Biochemist: The target is an HTH asnC-type domain-containing protein: MRSAVCRRLGLRNDGELDAIDRKLLALLQANARASFTALARGAGLSRTAIQERMARLERDGTILGYSARLADRPKAPATRAVLSLRIRTRPCATVLDRFRHWPEIVACYSLAGPVDAMLIVETQDAPALSRLVDRLSAVPGVGEIETAPILAESAGSS

The starting minibinder is: SKEKEKEIRKADKLIKRLIRKYKKEGDKKTYKFLKFNLKIFRIAVKYNKFEQAKNWLQFLFYQNKSKRIRRIVVLILRYVIKIIANQ

This is the structural model for those sequences.
């Protein structure tokens, strides 16, 4: 009842996750390739019980999927920048949909405030970054673009 | 190295001198451009990120069509290249 009602409303309820589910999710966040045997040991359950919980968490959308984190290029620093965009037309989502999947765009954030969107971008070199900014400027509805370089890396930004 | 430090000081002095020049001339665009890039240069010095500073200056060259701005970028870029060479 409580789970089915929340799902129909598009809501997720922490009351649906017990302590073992949370432990299992933490173990998977630390190592998504952990074996069922290792997960069972870490959560204090049988391997079969872990398999059943995993299937439920995947089926109900708690686990959306898995992905590999790939190594960066071996030695060459990429040209990385933050682009702050003003969007002249509404809805902003229509304009953002035109470019947010471009391969140079690592992340795209819609913002509340005077800046409408913020992009994290990565290109192979400075001429490529310049061409990317020019391409973005040419998209109908894109206004001013402010570019700031990313100079420093911080721990945990993987 | 002493040569790296010398080139850093020369670049900082150049950028500050240009800031004063264009403030006096009332060229607000060039003045603001230089102030922003002095901050970036000093961050690059603090974290030893001169390759990233070089990439940024090259980007600025391609993005700006003003002869004045391009000349300023080339002047600063020469120092950054020398700094990299003396690492």
């Amino acid at each position: 009842m409580r789970s089915a009602v929340c799902r129909r409303l598009g809501l997720r309820n922490d009351g649906e996750l017990d302590a073992i589910d949370r432990k299992l999710l933490a173990l998977l966040q630390a190592n998504a390739r952990a074996s069922f045997t290792a997960l069972a040991r870490g959560a204090g359950l049988s391997r079969t019980a872990i398999q059943e919980r995993m299937a439920r968490l995947e089926r109900d959308g708690t686990i959306l999927g898995y992905s590999a984190r790939l190594a960066d290029r071996p030695k060459a620093p990429a040209t990385r920048a933050v682009l702050s965009l003003r969007i002249r037309t509404r809805p902003c989502a229509t304009v953002l949909d035109r470019f947010r999947h471009w391969p140079e765009i690592v992340a795209c954030y819609s913002l509340a405030g005077p800046v409408d969107a913020m992009l994290i971008v990565e290109t192979q070199d400075a001429p490529a970054l310049s061409r990317l900014v020019d391409r973005l400027s040419a998209v109908p509805g894109v206004g001013e673009i402010e570019t700031a370089p990313i100079l420093a890396e911080s721990a945990g930004s993987s | 190295s002493k040569e790296k430090e010398k080139e850093i000081r020369k670049a900082d002095k150049l950028i500050k001198r240009l800031i004063r020049k264009y403030k006096k001339e009332g060229d607000k665009k060039t003045y603001k451009f230089l102030k922003f890039n002095l901050k970036i240069f000093r961050i690059a010095v603090k974290y030893n990120k001169f390759e990233q500073a070089k990439n940024w200056l090259q980007f600025l060259f391609y993005q700006n069509k003003s002869k004045r701005i391009r000349r300023i970028v080339v002047l600063i870029l020469r120092y950054v290249i020398k700094i990299i060479a003396n690492q």

Structural biologist: All structures and binding effects here are computed, not measured.

Biochemist: What does F36L + E51H do to the binder?

Structural biologist: F36, in helix 2, grazes target T147, and E51, in helix 3, grazes target P77. The mutant is disfavored by the calculation. It has no reliable placement on the target, so contacts cannot explain why.

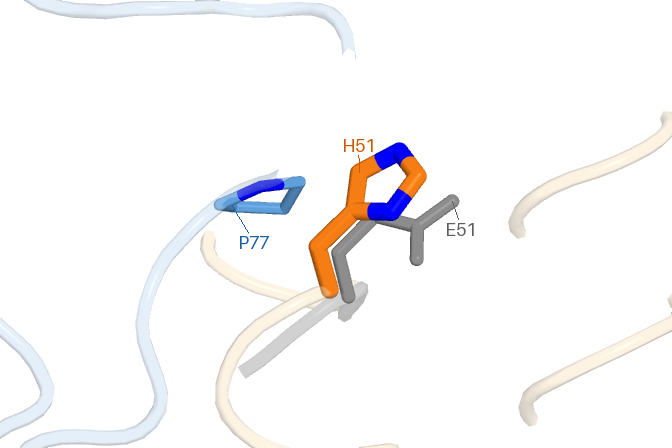
E51H beside target P77, with the old side chain gray, the new one orange and target residues blue. The close-ups each come from a single predicted structure, whose polar contacts are dashed; only those that persist from model to model count as bonds in the text.

Biochemist: And I40V?

Structural biologist: I40, in helix 2, rests on target P149. The mutant is predicted to bind more tightly and becomes the baseline for comparison. Valine touches both P149 and L151 of the target, and binder F36 now meets P149. A smaller side chain probably lets the helix settle closer.

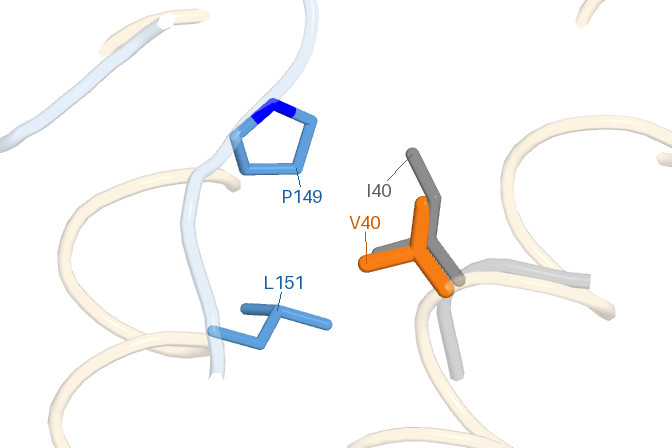
I40V with target P149 and L151.

Biochemist: What about N55L + Y62H?

Structural biologist: In helix 3, N55 skims target P77, A78, T79 and A126, while Y62 lies against target P127. The predicted effect is negative. Leucine remains peripheral and histidine keeps the proline contact, leaving no clear cause.

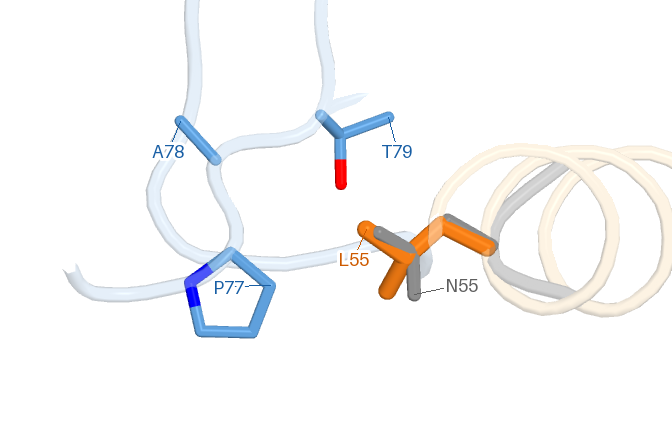
N55L with target P77, A78 and T79.

Biochemist: How does V40I + Q58R fare?

Structural biologist: V40 touches target P149 and L151; Q58, in helix 3, brushes target A126. This is a far poorer predicted binder, with no dependable pose. Restoring isoleucine presumably contributes, but the arginine's share is unknown.

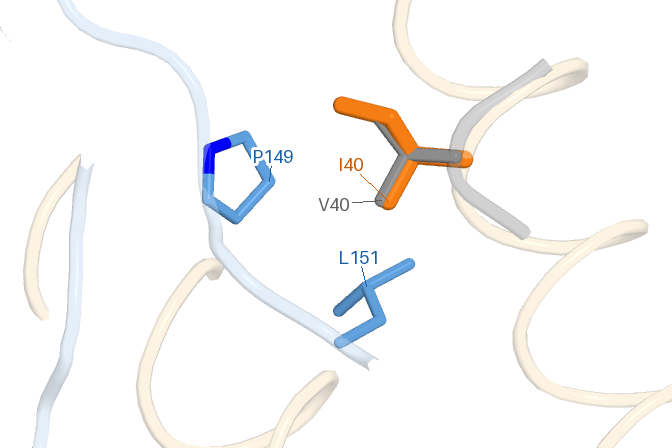
V40I with target P149 and L151.

Biochemist: And Q52I + Y62P, both in helix 3?

Structural biologist: Q52 leans on target L151, and Y62 on target P127. The pair is predicted to be severely damaging, and the binder's placement becomes uncertain. Proline lacks the backbone NH needed for helical hydrogen bonding and may distort the helix, though neither swap is isolated.

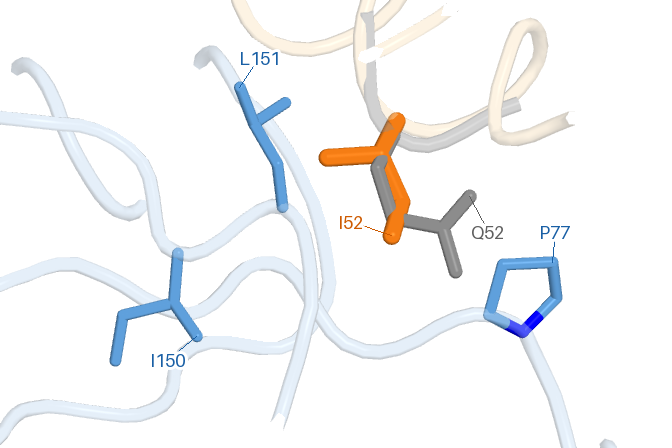
Q52I with target P77, I150 and L151.

Biochemist: What happens with K49M + N55V?

Structural biologist: K49, in the loop between helices 2 and 3, contacts target L151; N55 lightly touches the target around T79 and A126. The calculation strongly disfavors this mutant and yields no convincing complex. Valine's branching near the backbone may suit helix 3 poorly, but either swap could be responsible.

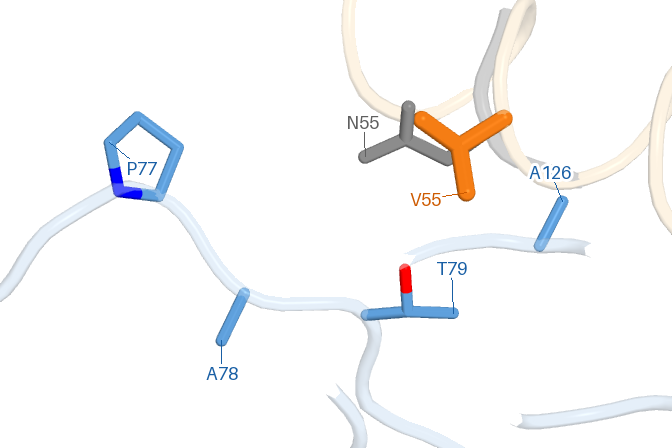
N55V with target P77, A78, T79 and A126.

Biochemist: What about Y47M?

Structural biologist: Y47, in helix 2, sits against target A152. The swap is predicted to be tolerated, with essentially no change, so the baseline keeps tyrosine. Methionine makes the same contact, suggesting that a ring is unnecessary here.

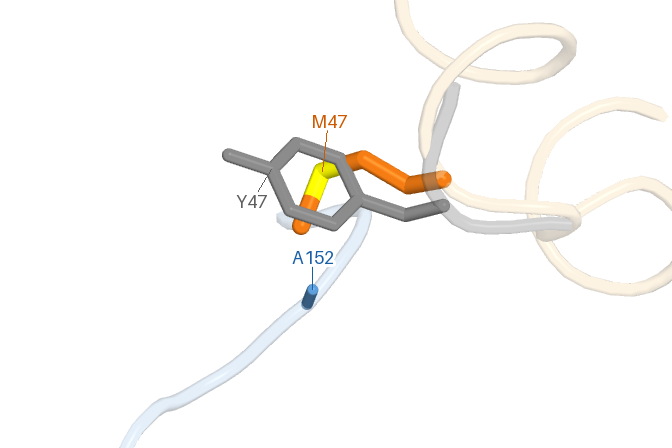
Y47M with target A152.

Biochemist: And V40T + Y62H?

Structural biologist: V40 covers target P149 and L151, and Y62 meets target P127. The mutant is predicted to bind more weakly. Histidine retains its contact, but threonine loses P149. Its hydroxyl may suit that nonpolar patch less than valine's methyl, although Y62H could also contribute.

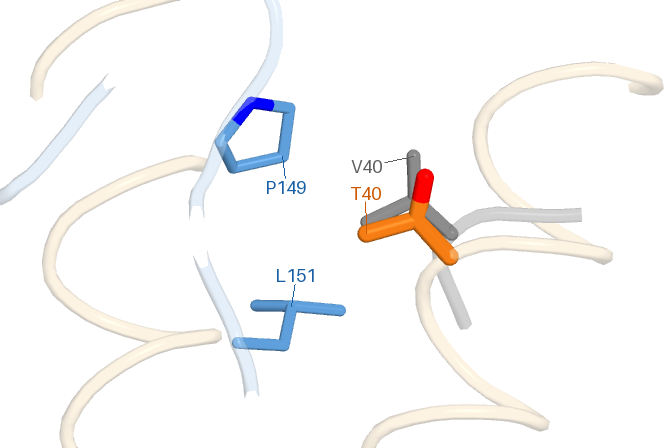
V40T with target P149 and L151.

Biochemist: What does Q63M do?

Structural biologist: Q63, in helix 3, hydrogen-bonds to target D134 and to both the backbone and side chain of target S130, while nestling against S130 and V133. The predicted effect is strongly negative, with no trustworthy pose. Methionine is similar in size but lacks the amide, so losing those bonds is the likely cause.

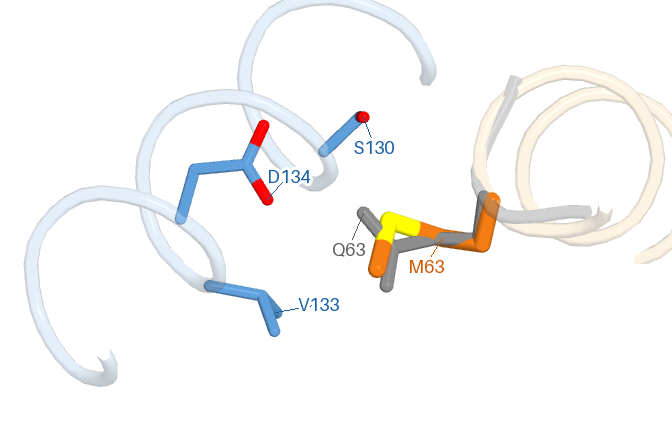
Q63M with target S130, V133 and D134.

Biochemist: How about N55E?

Structural biologist: N55 makes only glancing contact with target P77, A78, T79 and A126. The mutant is a poorer predicted binder. Yet glutamate gains hydrogen bonds to target T79 and the backbone of A126. The contacts don't explain the result, a reminder that added bonds need not bring a net gain.

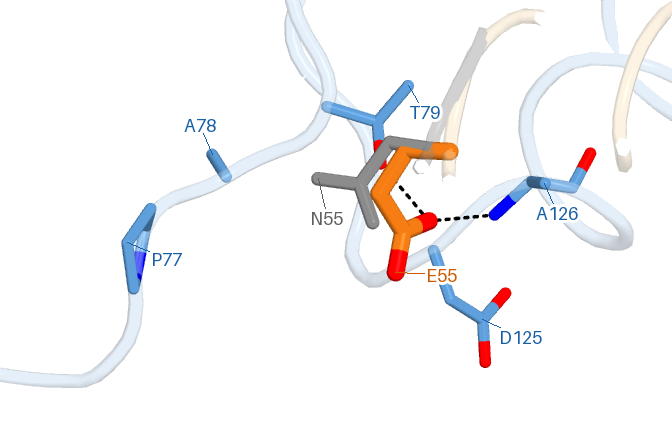
N55E with target P77, A78, T79, D125 and A126.

Biochemist: And V40L + Q63I?

Structural biologist: V40 lies on target P149 and L151, while Q63 bonds to target S130 and D134. The mutant is predicted to bind far more weakly and cannot be placed reliably. Like methionine, isoleucine cannot replace the amide's bonds, which may be enough to account for this.

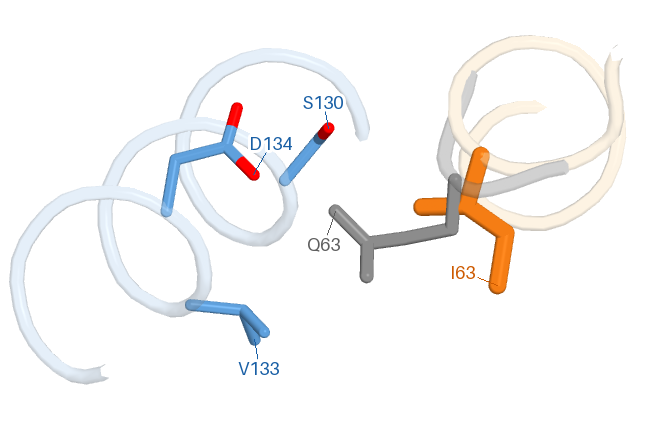
Q63I with target S130, V133 and D134.

Biochemist: What about K49L + W56Y?

Structural biologist: K49 touches target L151, and W56, in helix 3, spans T147, A148 and P149 on a target strand. The pair is heavily disfavored by the calculation, leaving the binding geometry unresolved. Tyrosine's smaller ring may cover the strand less well, but its effect cannot be separated from the loop swap.

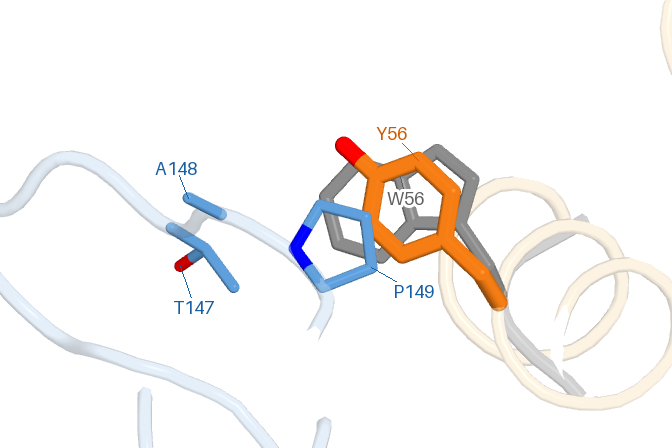
W56Y with target T147, A148 and P149.

Biochemist: How does K49A + A53L fare?

Structural biologist: K49 rests on target L151, which A53, in helix 3, only brushes. The pair is predicted to be advantageous and joins I40V in the baseline. Alanine keeps the loop contact, leucine still only grazes L151, and binder F36 loses its packing against target P149. These contacts offer no clear explanation, and neither swap can take sole credit.

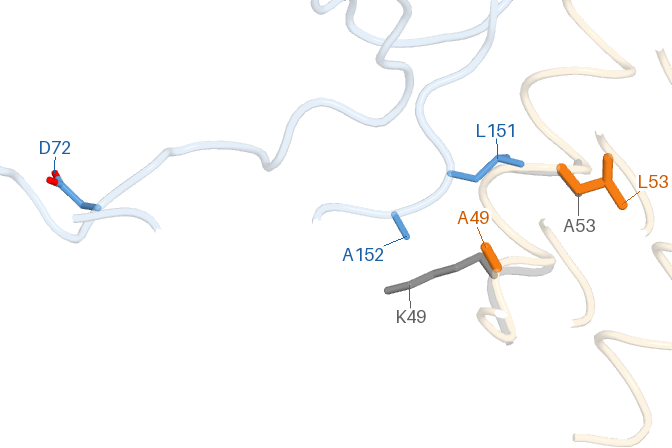
K49A + A53L with target D72, L151 and A152.

Biochemist: And A44L + Q52V?

Structural biologist: A44, in helix 2, scarcely reaches target L151, while Q52 presses against it. The predicted effect is sharply negative, and no credible pose emerges. Leucine might crowd the area around L151, though losing the glutamine could also matter.

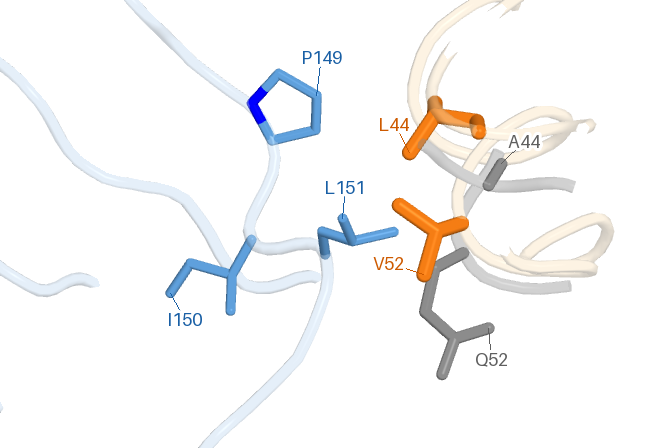
A44L + Q52V with target P149, I150 and L151.

Biochemist: What happens with Y47V + Y62L?

Structural biologist: Y47 contacts target A152, and Y62 target P127. This is a far better predicted binder, and both swaps enter the baseline. Valine keeps the A152 contact, while leucine reaches target S130 as well as P127. Leucine may fit the target helix more snugly than tyrosine, although the pairing leaves that unproven.

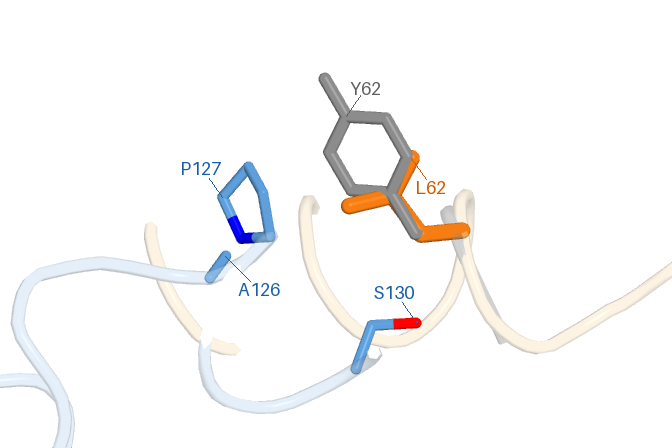
Y62L with target A126, P127 and S130.

Biochemist: What about A44R?

Structural biologist: A44 just grazes target L151. The swap is predicted to be highly damaging. Arginine lies against L151 and hydrogen-bonds to the backbone of target I150, but binder V47 and A49 lose their respective contacts with target A152 and L151. Bulk here probably pushes neighbors off the target, which would also fit the A44L mutant.

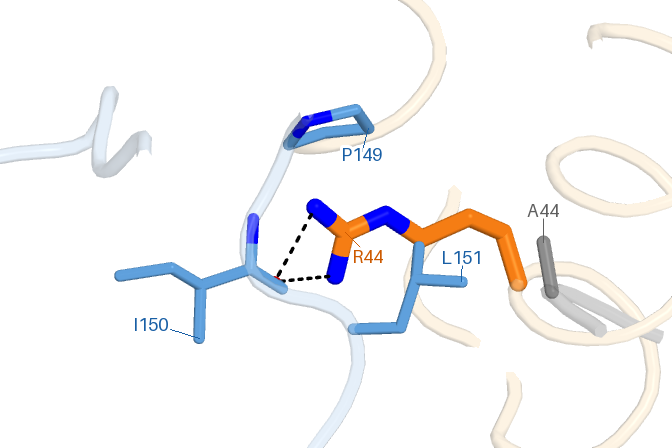
A44R with target P149, I150 and L151.

Biochemist: And E3K + V47H?

Structural biologist: E3, in helix 1, has no consistent target contact; V47 sits on target A152. The predicted effect is neutral, so the baseline stands. Lysine likewise finds no lasting partner, and histidine preserves the A152 contact. Position 47 again seems permissive.

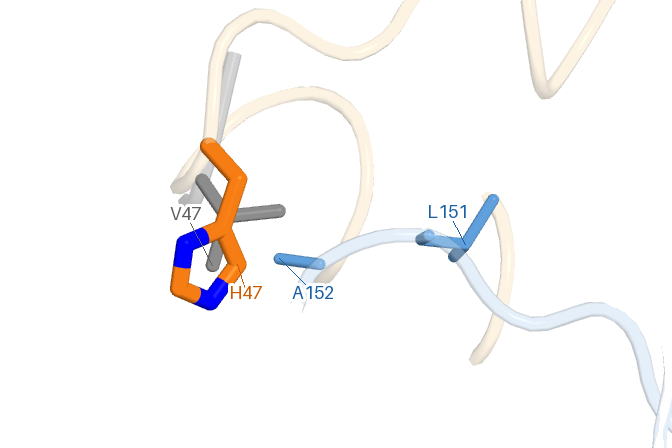
V47H with target L151 and A152.

Biochemist: How does V40L + Q52W fare?

Structural biologist: In this baseline, V40 rests on target P149, and Q52 skims target I150 and L151. The mutant is predicted to bind much more weakly, with no well-defined placement. Both swaps add bulk near the same target segment, so crowding is plausible.

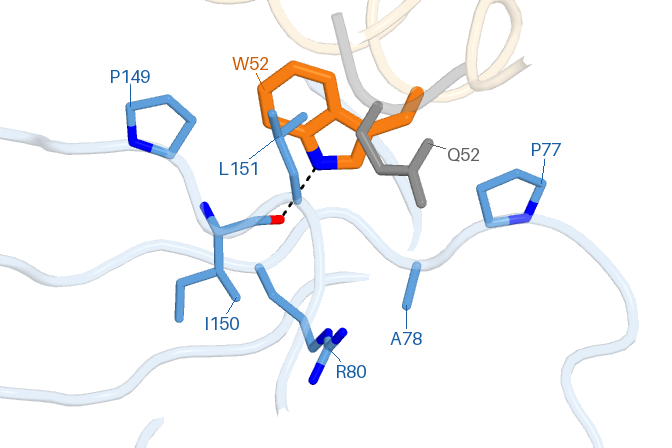
Q52W with target P77, A78, R80, P149, I150 and L151.

Biochemist: Which design ranks highest overall?

Structural biologist: The one carrying I40V + Y47V + K49A + A53L + Y62L. It is a far better predicted binder than the start, with a confidently modelled interface: SKEKEKEIRKADKLIKRLIRKYKKEGDKKTYKFLKFNLKVFRIAVKVNAFEQLKNWLQFLFLQNKSKRIRRIVVLILRYVIKIIANQ

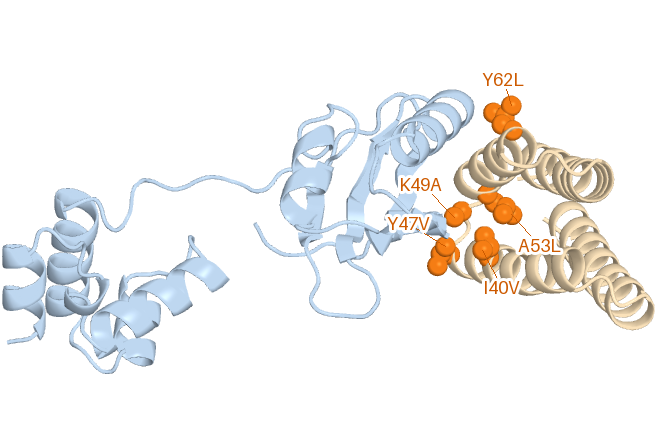
The final complex, with the target pale blue, the binder pale orange and side chains that differ from the start as orange spheres.

Biochemist: So what does this target want from a binder?

Structural biologist: The predictions favor a largely nonpolar face with a polar anchor. That anchor is binder Q63, whose amide bonds to target S130 and D134. Also on helix 3, W56 covers the target strand from T147 to P149, and F59 meets target L129, S130, V133 and T147. Both aromatics seem worth keeping, though W56 changes only in a pair and F59 is never varied. Leucine at binder position 62, against target P127 and S130, belongs to the most favored combination.

Along target P149 to A152, the predictions favor compact packing from the binder: valine at 40, the unchanged I43 against L151, and a small residue at 44. Alanine at 49 is favored together with leucine at 53, while 47 accepts varied side chains.

They argue against removing the amide at 63, adding bulk at 40 or 44, or placing glutamate at 55. On the less certain evidence of paired swaps, they also discourage replacing Q52 or putting proline in helix 3.